Scientist: The target is a PAS domain-containing protein from Ferrovibrio.

Target sequence: MTRKTGTTGERAMLEGASGEGELLVEIEGPRHPGAVALYRLWQKLKPAGDGLPLRDDLGFERLTELGIVSNCFVIEPLDGGRDWRYRLLGTAITWLFGGDATNIPFSQHFMPEEAELCIRLSNRVAQSRKPVFLFGRFQPGDFSGTLETMSLPVLGRDGETVWLIGASFPVETKP

Starting minibinder: LREAVEELIERFRRDPSNLFSYIFEYVMYYYRWRRLVRRNGETEETREIKRLLDEIAALLKEEFRRLNQ

The predicted pose of the binder on its target:
């Protein structure tokens, strides 16, 4: 039984800009076993203090060993965080984005209000250097679903720019 | 995109097993259609794709109800 669903958190953090009722609420930590596994790996690799793991240390081989690579994503800031784009998008979750959204800036991919919220959330994670864990509802057309997603700050190859690595786990989808 | 949705309808009518696989594919095409409308506006093609998306959505909803009796 999940420990926490629909509890207090940041209501309407990603409230649907299209009026379709897309709501992601911040939760205290990961619930899905794959999300827990990724978070544990990130914690293991994180240096003390404000340090962050290197993105390359959470690479394809490690994620495959955890059995979650197809649910993972990696995003890169553009123009100092004014936009972001996917650099890796797992095949099990591309359908949530209309296909492979790799290298498409958020501002071009999401509806405008969704892009603004996703950019703001991404910047919050990067600037705070603290993970975010989200659970919520999405409603494409005549269907609705719930998903758990999370974003973890990491350092890009230059050792300075903060990128995000995360994973999304659709929990249920119904009419 | 239109051809992809037509093919989805044909495949589902032929074999409706794996309902959630079809729902995921519908969601993927719905988001592609939204993006197309954003970029091109409402055109004859985007209206036709929407008609096809509504058709497959109705079929998927009917099968969902049947399986949940």
């Amino acid at each position: 039984m999940t420990r926490k669903t629909g509890t207090t958190g940041e209501r309407a953090m990603l409230e649907g800009a299209s009026g379709e009722g897309e709501l992601l609420v911040e939760i205290e930590g990961p619930r899905h076993p794959g999300a827990v596994a990724l978070y544990r790996l990130w914690q293991k690799l994180k240096p003390a203090g404000d340090g962050l793991p290197l993105r390359d240390d959470l690479g394809f081989e490690r994620l495959t060993e955890l059995g979650i690579v197809s649910n993972c994503f990696v995003i890169e800031p553009l123009d100092g965080g004014r936009d972001w784009r996917y650099r890796l998008l797992g095949t099990a979750i591309t359908w949530l984005f209309g296909g492979d959204a790799t290298n498409i800036p958020f501002s071009q991919h999401f509806m405008p209000e969704e892009a603004e919220l996703c950019i703001r959330l991404s910047n919050r994670v990067a600037q705070s250097r603290k993970p975010v864990f989200l659970f919520g509802r999405f409603q494409p057309g005549d269907f609705s679903g719930t998903l758990e997603t999370m974003s973890l700050p990491v350092l890009g190859r230059d050792g300075e720019t903060v990128w995000l690595i995360g994973a999304s786990f659709p929990v249920e989808t119904k009419p | 995109l239109r051809e992809a949705v037509e093919e989805l309808i044909e495949r589902f009518r032929r074999d409706p097993s794996n309902l959630f696989s079809y729902i995921f594919e519908y969601v993927m095409y719905y988001y592609r259609w939204r993006r197309l409308v954003r970029r091109n506006g409402e055109t004859e093609e985007t209206r036709e794709i929407k008609r096809l998306l509504d058709e497959i959505a109705a079929l998927l909803k009917e099968e969902f109800r049947r399986l949940n009796q």

Colleague: The structures and outcomes here are predictions, not measurements, and real binding may differ.

Scientist: For binding, is Arg32Gln in the binder an improvement or a regression on the starting design?

Colleague: Neither; it is predicted to perform on par. In the binder's second helix, Arg32 rests against the target's Gly98 and hydrogen bonds to its backbone. Glutamine does both too, so the positive charge seems dispensable. The starting design remains the best design so far.

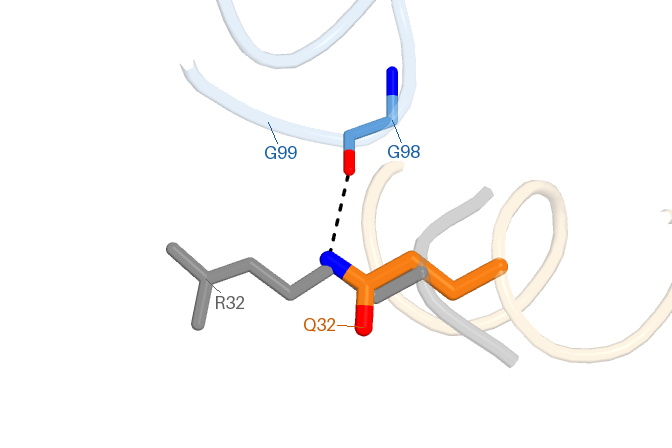
Arg32Gln beside target Gly98 and Gly99, with the old side chain gray, the new one orange and the target's residues blue. The close-ups each come from a single predicted structure, whose polar contacts are dashed; the text counts only contacts that most of the models share.

Scientist: True or false: Phe64Arg makes it a weaker binder.

Colleague: True, it is predicted to be weaker. Phe64, in the binder's third helix, lies against the target's Lys174 and Pro175. The mutant cannot be placed reliably, but a flexible, charged side chain is probably a poor substitute for a ring against proline.

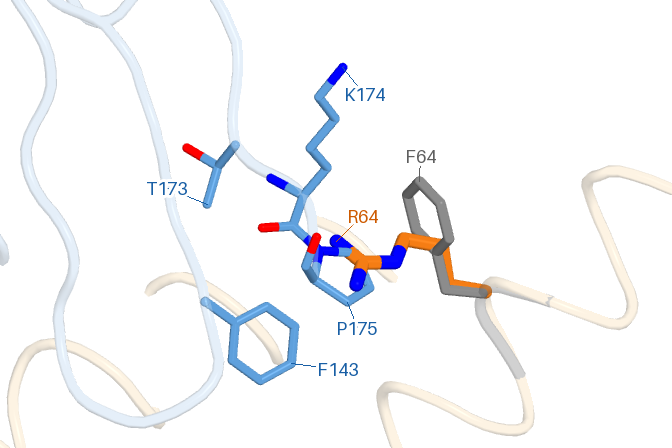
Phe64Arg laid onto the earlier pose, with target Phe143, Lys174 and Pro175.

Scientist: Would Ala57Tyr strengthen the binder's grip?

Colleague: No, it weakens the modelled grip. This third-helix alanine only grazes the target's Asp142 and Phe143. With tyrosine, no dependable arrangement emerges; the large ring may crowd that target loop.

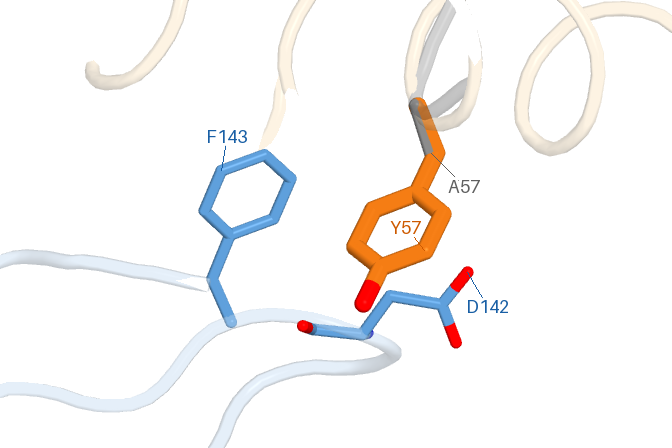
Ala57Tyr laid onto the earlier pose, with target Asp142 and Phe143.

Scientist: Is complex formation favored or disfavored by Arg34Met?

Colleague: Disfavored, in the prediction. From the binder's second helix, Arg34 forms salt bridges with the target's Glu22 and Glu114. Methionine is long but uncharged and cannot replace them, which may be why the mutant's position is uncertain.

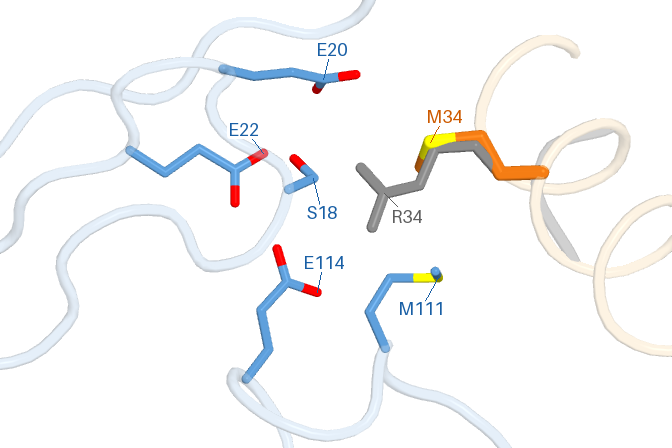
Arg34Met laid onto the earlier pose, with target Glu20, Glu22 and Glu114.

Scientist: Is Leu60Phe an improvement or a regression?

Colleague: A predicted regression. Leu60, in the binder's third helix, nestles against the target's Phe143. Pairing aromatic rings can be favorable, but this mutant has no convincing placement. Perhaps the bulkier, stiffer ring does not fit where leucine does.

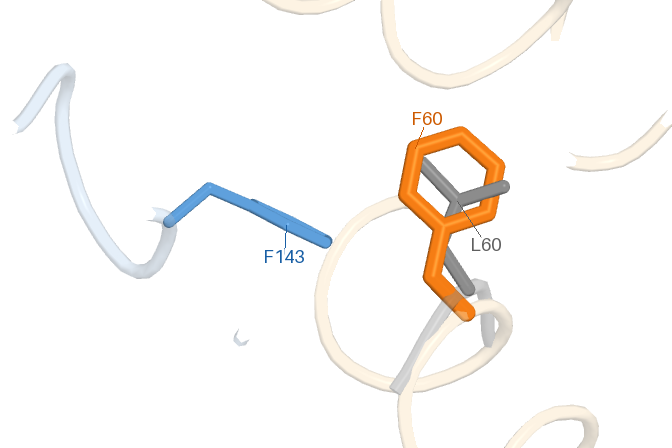
Leu60Phe laid onto the earlier pose, with target Phe143.

Scientist: True or false: Arg38Glu weakens binding.

Colleague: True, as computed. Arg38, in the binder's second helix, leans on the target's Met111, and it is unclear how the mutant would sit. Glutamate offers less hydrocarbon to the methionine, and its charge may be unwelcome near the target's Glu114.

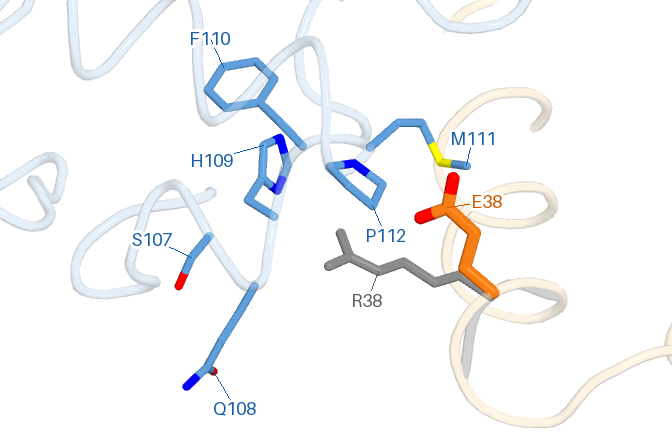
Arg38Glu laid onto the earlier pose, with target Ser107 through Pro112.

Scientist: Would Phe20Gln tighten the hold on the target?

Colleague: Yes, it is expected to strengthen binding. Phe20, in the binder's second helix, hardly reaches the target's Thr173, whereas glutamine hydrogen bonds to that residue's backbone. The binder's Ile23 also gains contact with Thr173. An amide seems to suit this loop better than an underused ring. This mutant becomes the best design so far.

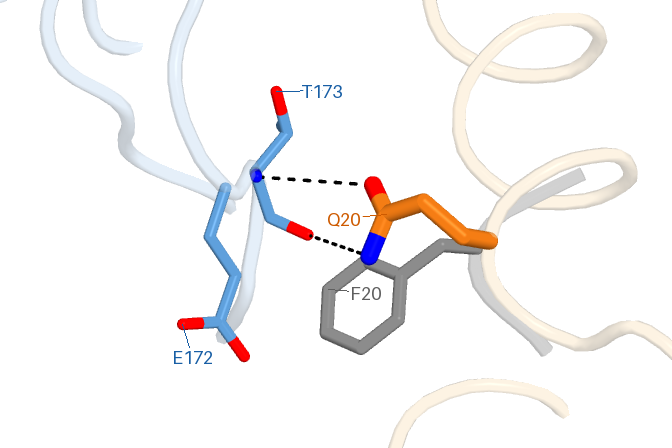
Phe20Gln beside target Glu172 and Thr173.

Scientist: With Gln20 in place, does Tyr30Gln favor or disfavor the complex?

Colleague: It strongly disfavors the predicted complex. Tyr30, in the binder's second helix, hydrogen bonds to the target's Glu20 and covers its Pro140 and Gly141. The mutant cannot be positioned with confidence. Glutamine can form hydrogen bonds, but probably lacks the reach and flat surface to do both jobs.

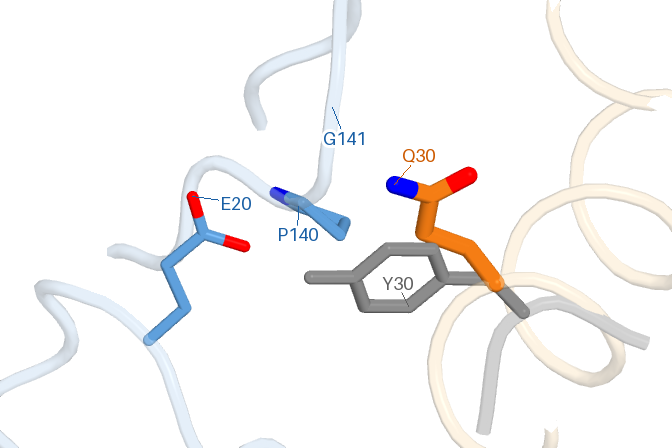
Tyr30Gln beside target Glu20, Pro140 and Gly141.

Scientist: Is Arg34Met an improvement or a regression on this background?

Colleague: A large regression in predicted binding. Here the binder's Arg34 touches the target's Gly19 and forms a salt bridge with its Glu114. Methionine again leaves the placement unresolved, which suggests that the charge pairing matters.

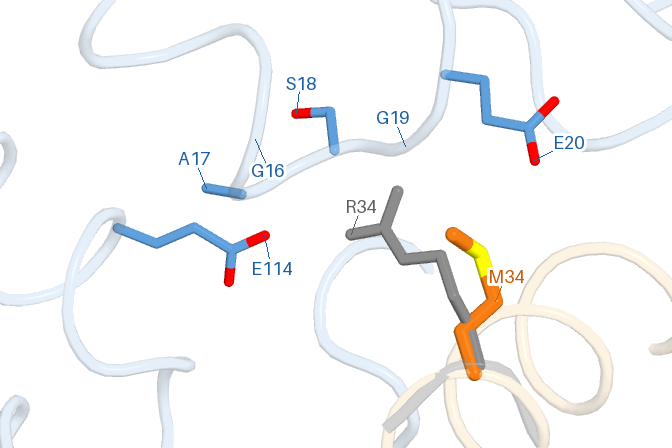
Arg34Met laid onto the earlier pose, with target Gly19, Glu20 and Glu114.

Scientist: True or false: Met28His gives a weaker binder.

Colleague: True, the modelled binding drops. Met28, in the binder's second helix, spreads across the target's Trp95, Gly98 and Gly99. Histidine keeps only the tryptophan contact. Glycines let a side chain approach the backbone closely, and flexible methionine probably follows that surface better than a rigid, polar ring.

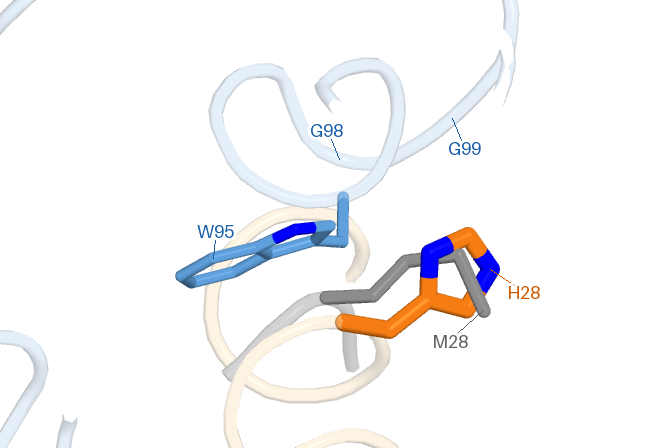
Met28His beside target Trp95, Gly98 and Gly99.

Scientist: Would Tyr31Ser strengthen the grip?

Colleague: No, the predicted grip is far weaker. Tyr31, in the binder's second helix, fits against the target's Ser18, Gly19, Leu96 and Pro140, and hydrogen bonds to its Glu22 and the Ser18 backbone. The mutant has no reliable bound position. Serine keeps a hydroxyl but is presumably much too short to bridge these segments.

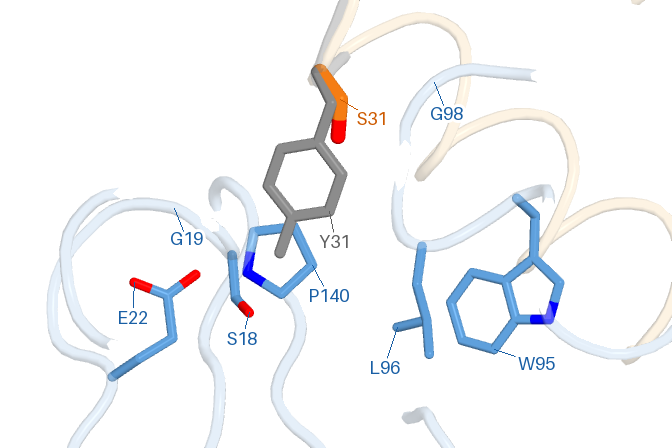
Tyr31Ser laid onto the earlier pose, with target Ser18, Glu22, Leu96 and Pro140.

Scientist: Is complex formation favored or disfavored by Phe24Lys?

Colleague: Strongly favored, by prediction. At this second-helix position, phenylalanine and lysine both lie against the target's Trp95, so the contacts do not explain the gain. Lysine might add an attraction between its positive charge and the aromatic ring, but that is conjecture. Lys24 joins Gln20 in the best design so far.

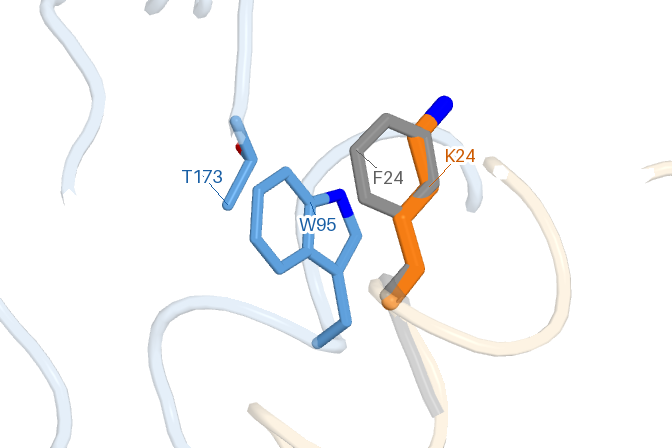
Phe24Lys beside target Trp95 and Thr173.

Scientist: Against that design, is Ile23Gln an improvement or a regression?

Colleague: A large computed regression. Ile23, in the binder's second helix, sits against the target's Phe143 and Thr173. Glutamine only brushes them, and the binder's Gln20 loses its hydrogen bond to the Thr173 backbone. The branched hydrophobic side chain may steady the loop for that neighboring bond.

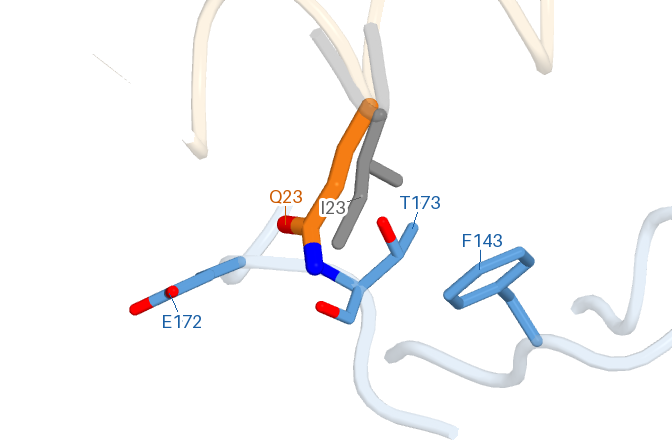
Ile23Gln beside target Phe143, Glu172 and Thr173.

Scientist: True or false: Arg38Tyr makes binding weaker.

Colleague: False, it is predicted to become stronger. Tyrosine keeps arginine's contact with the target's Met111 and extends to its Pro112. Together with the glutamate result, this suggests that the patch rewards broad nonpolar contact and needs no positive charge. Tyr38 is carried forward with Gln20 and Lys24.

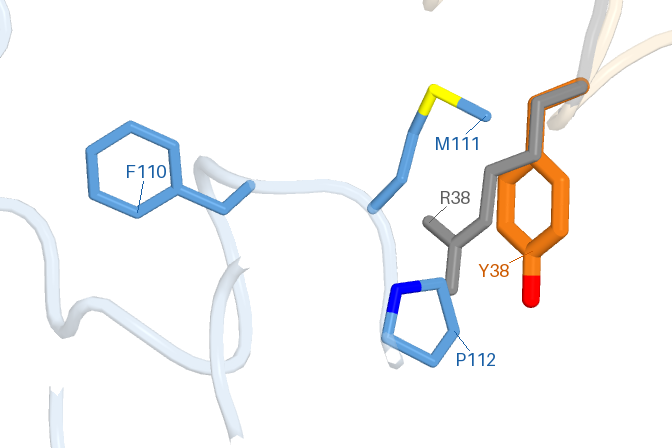
Arg38Tyr beside target Phe110, Met111 and Pro112.

Scientist: Would Arg32Gln strengthen the grip in this setting?

Colleague: No, expected binding stays roughly where it is. The binder's Arg32 now touches the target's Gly98 without a hydrogen bond. Glutamine keeps the contact and bonds to that glycine's backbone, and the binder's Arg35 gains a bond there too. Added hydrogen bonds need not help, perhaps because they replace bonds to water. Arg32 stays.

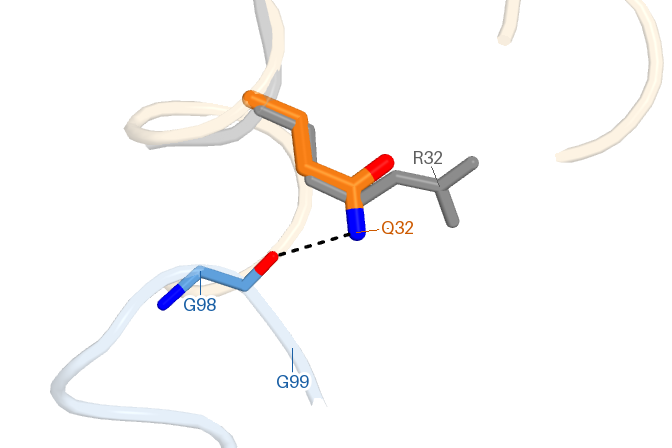
Arg32Gln beside target Gly98 and Gly99.

Scientist: Does Arg34Ile favor or disfavor complex formation?

Colleague: It is predicted to disfavor it heavily. The binder's Arg34 now runs along the target's Gly19 and Glu20, with salt bridges to Glu20 and Glu114. With isoleucine the binder shifts, and this residue meets the target's Pro170 instead. Binder Ile23 also parts from target Thr173, and binder Lys61 from target Phe143. As with methionine, removing the charge seems to release an anchor.

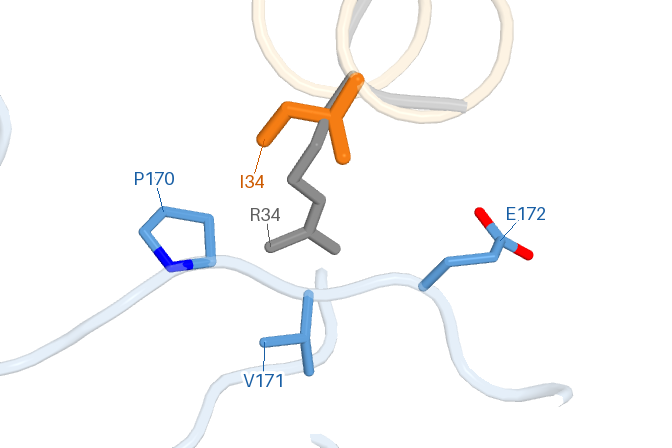
Arg34Ile, with the old binder laid onto the new pose, beside target Pro170, Val171 and Glu172.

Scientist: Is Phe64Lys an improvement or a regression on the best design so far?

Colleague: A regression in modelled binding. Phenylalanine contacts the target's Lys174 and Pro175, while lysine retains only the proline. Since arginine also does worse here, the likely causes are loss of the ring, repulsion from Lys174, or both.

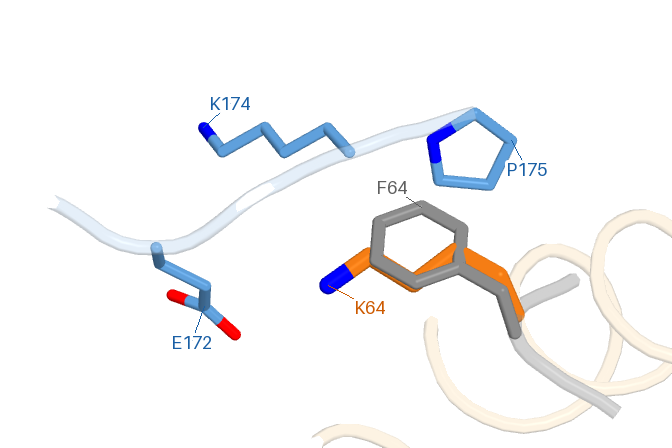
Phe64Lys beside target Glu172, Lys174 and Pro175.

Scientist: Which design is best overall?

Colleague: The Phe20Gln/Phe24Lys/Arg38Tyr mutant. It is predicted to bind far better than the starting design, and its interface is modelled with confidence.

Its sequence: LREAVEELIERFRRDPSNLQSYIKEYVMYYYRWRRLVYRNGETEETREIKRLLDEIAALLKEEFRRLNQ

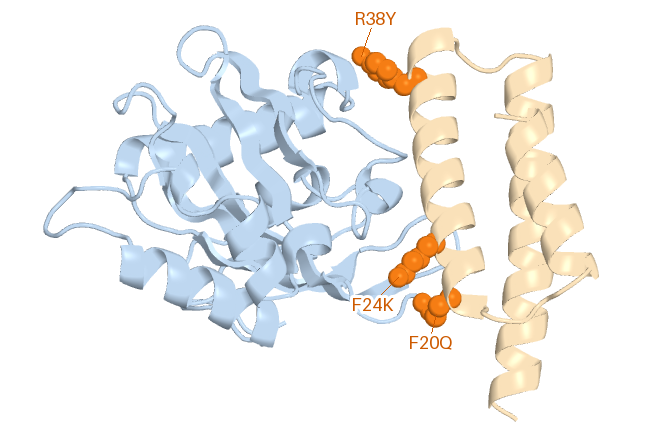
The whole final complex, with the target pale blue, the binder pale orange and the side chains that differ from the start as orange spheres.

Scientist: What does this target want from a binder?

Colleague: The predictions favor an interface carried mainly by the binder's second helix. At its center, Tyr30 and Tyr31 combine ring contact around the target's Pro140 with hydrogen bonds to its glutamates, and the binder's Arg34 supplies a positive charge for target Glu20 and Glu114. Position 23 favors a hydrophobic side chain against target Phe143 and Thr173. The changes tried at these positions bring the largest predicted losses.

Around them, the predictions favor glutamine at 20 for the target's Thr173 backbone, lysine at 24 beside its Trp95, flexible methionine at 28 over its Gly98 and Gly99, and tyrosine at 38 against its Met111 and Pro112. Position 32 accepts arginine or glutamine. On the third helix, they favor small alanine at 57, leucine at 60 beside target Phe143, and phenylalanine at 64 against target Lys174 and Pro175.

They argue against removing the rings at 30 and 31 or the charge at 34, polar replacements at 23 and 28, added bulk at 57 and 60, a negative charge at 38, and a positive charge at 64.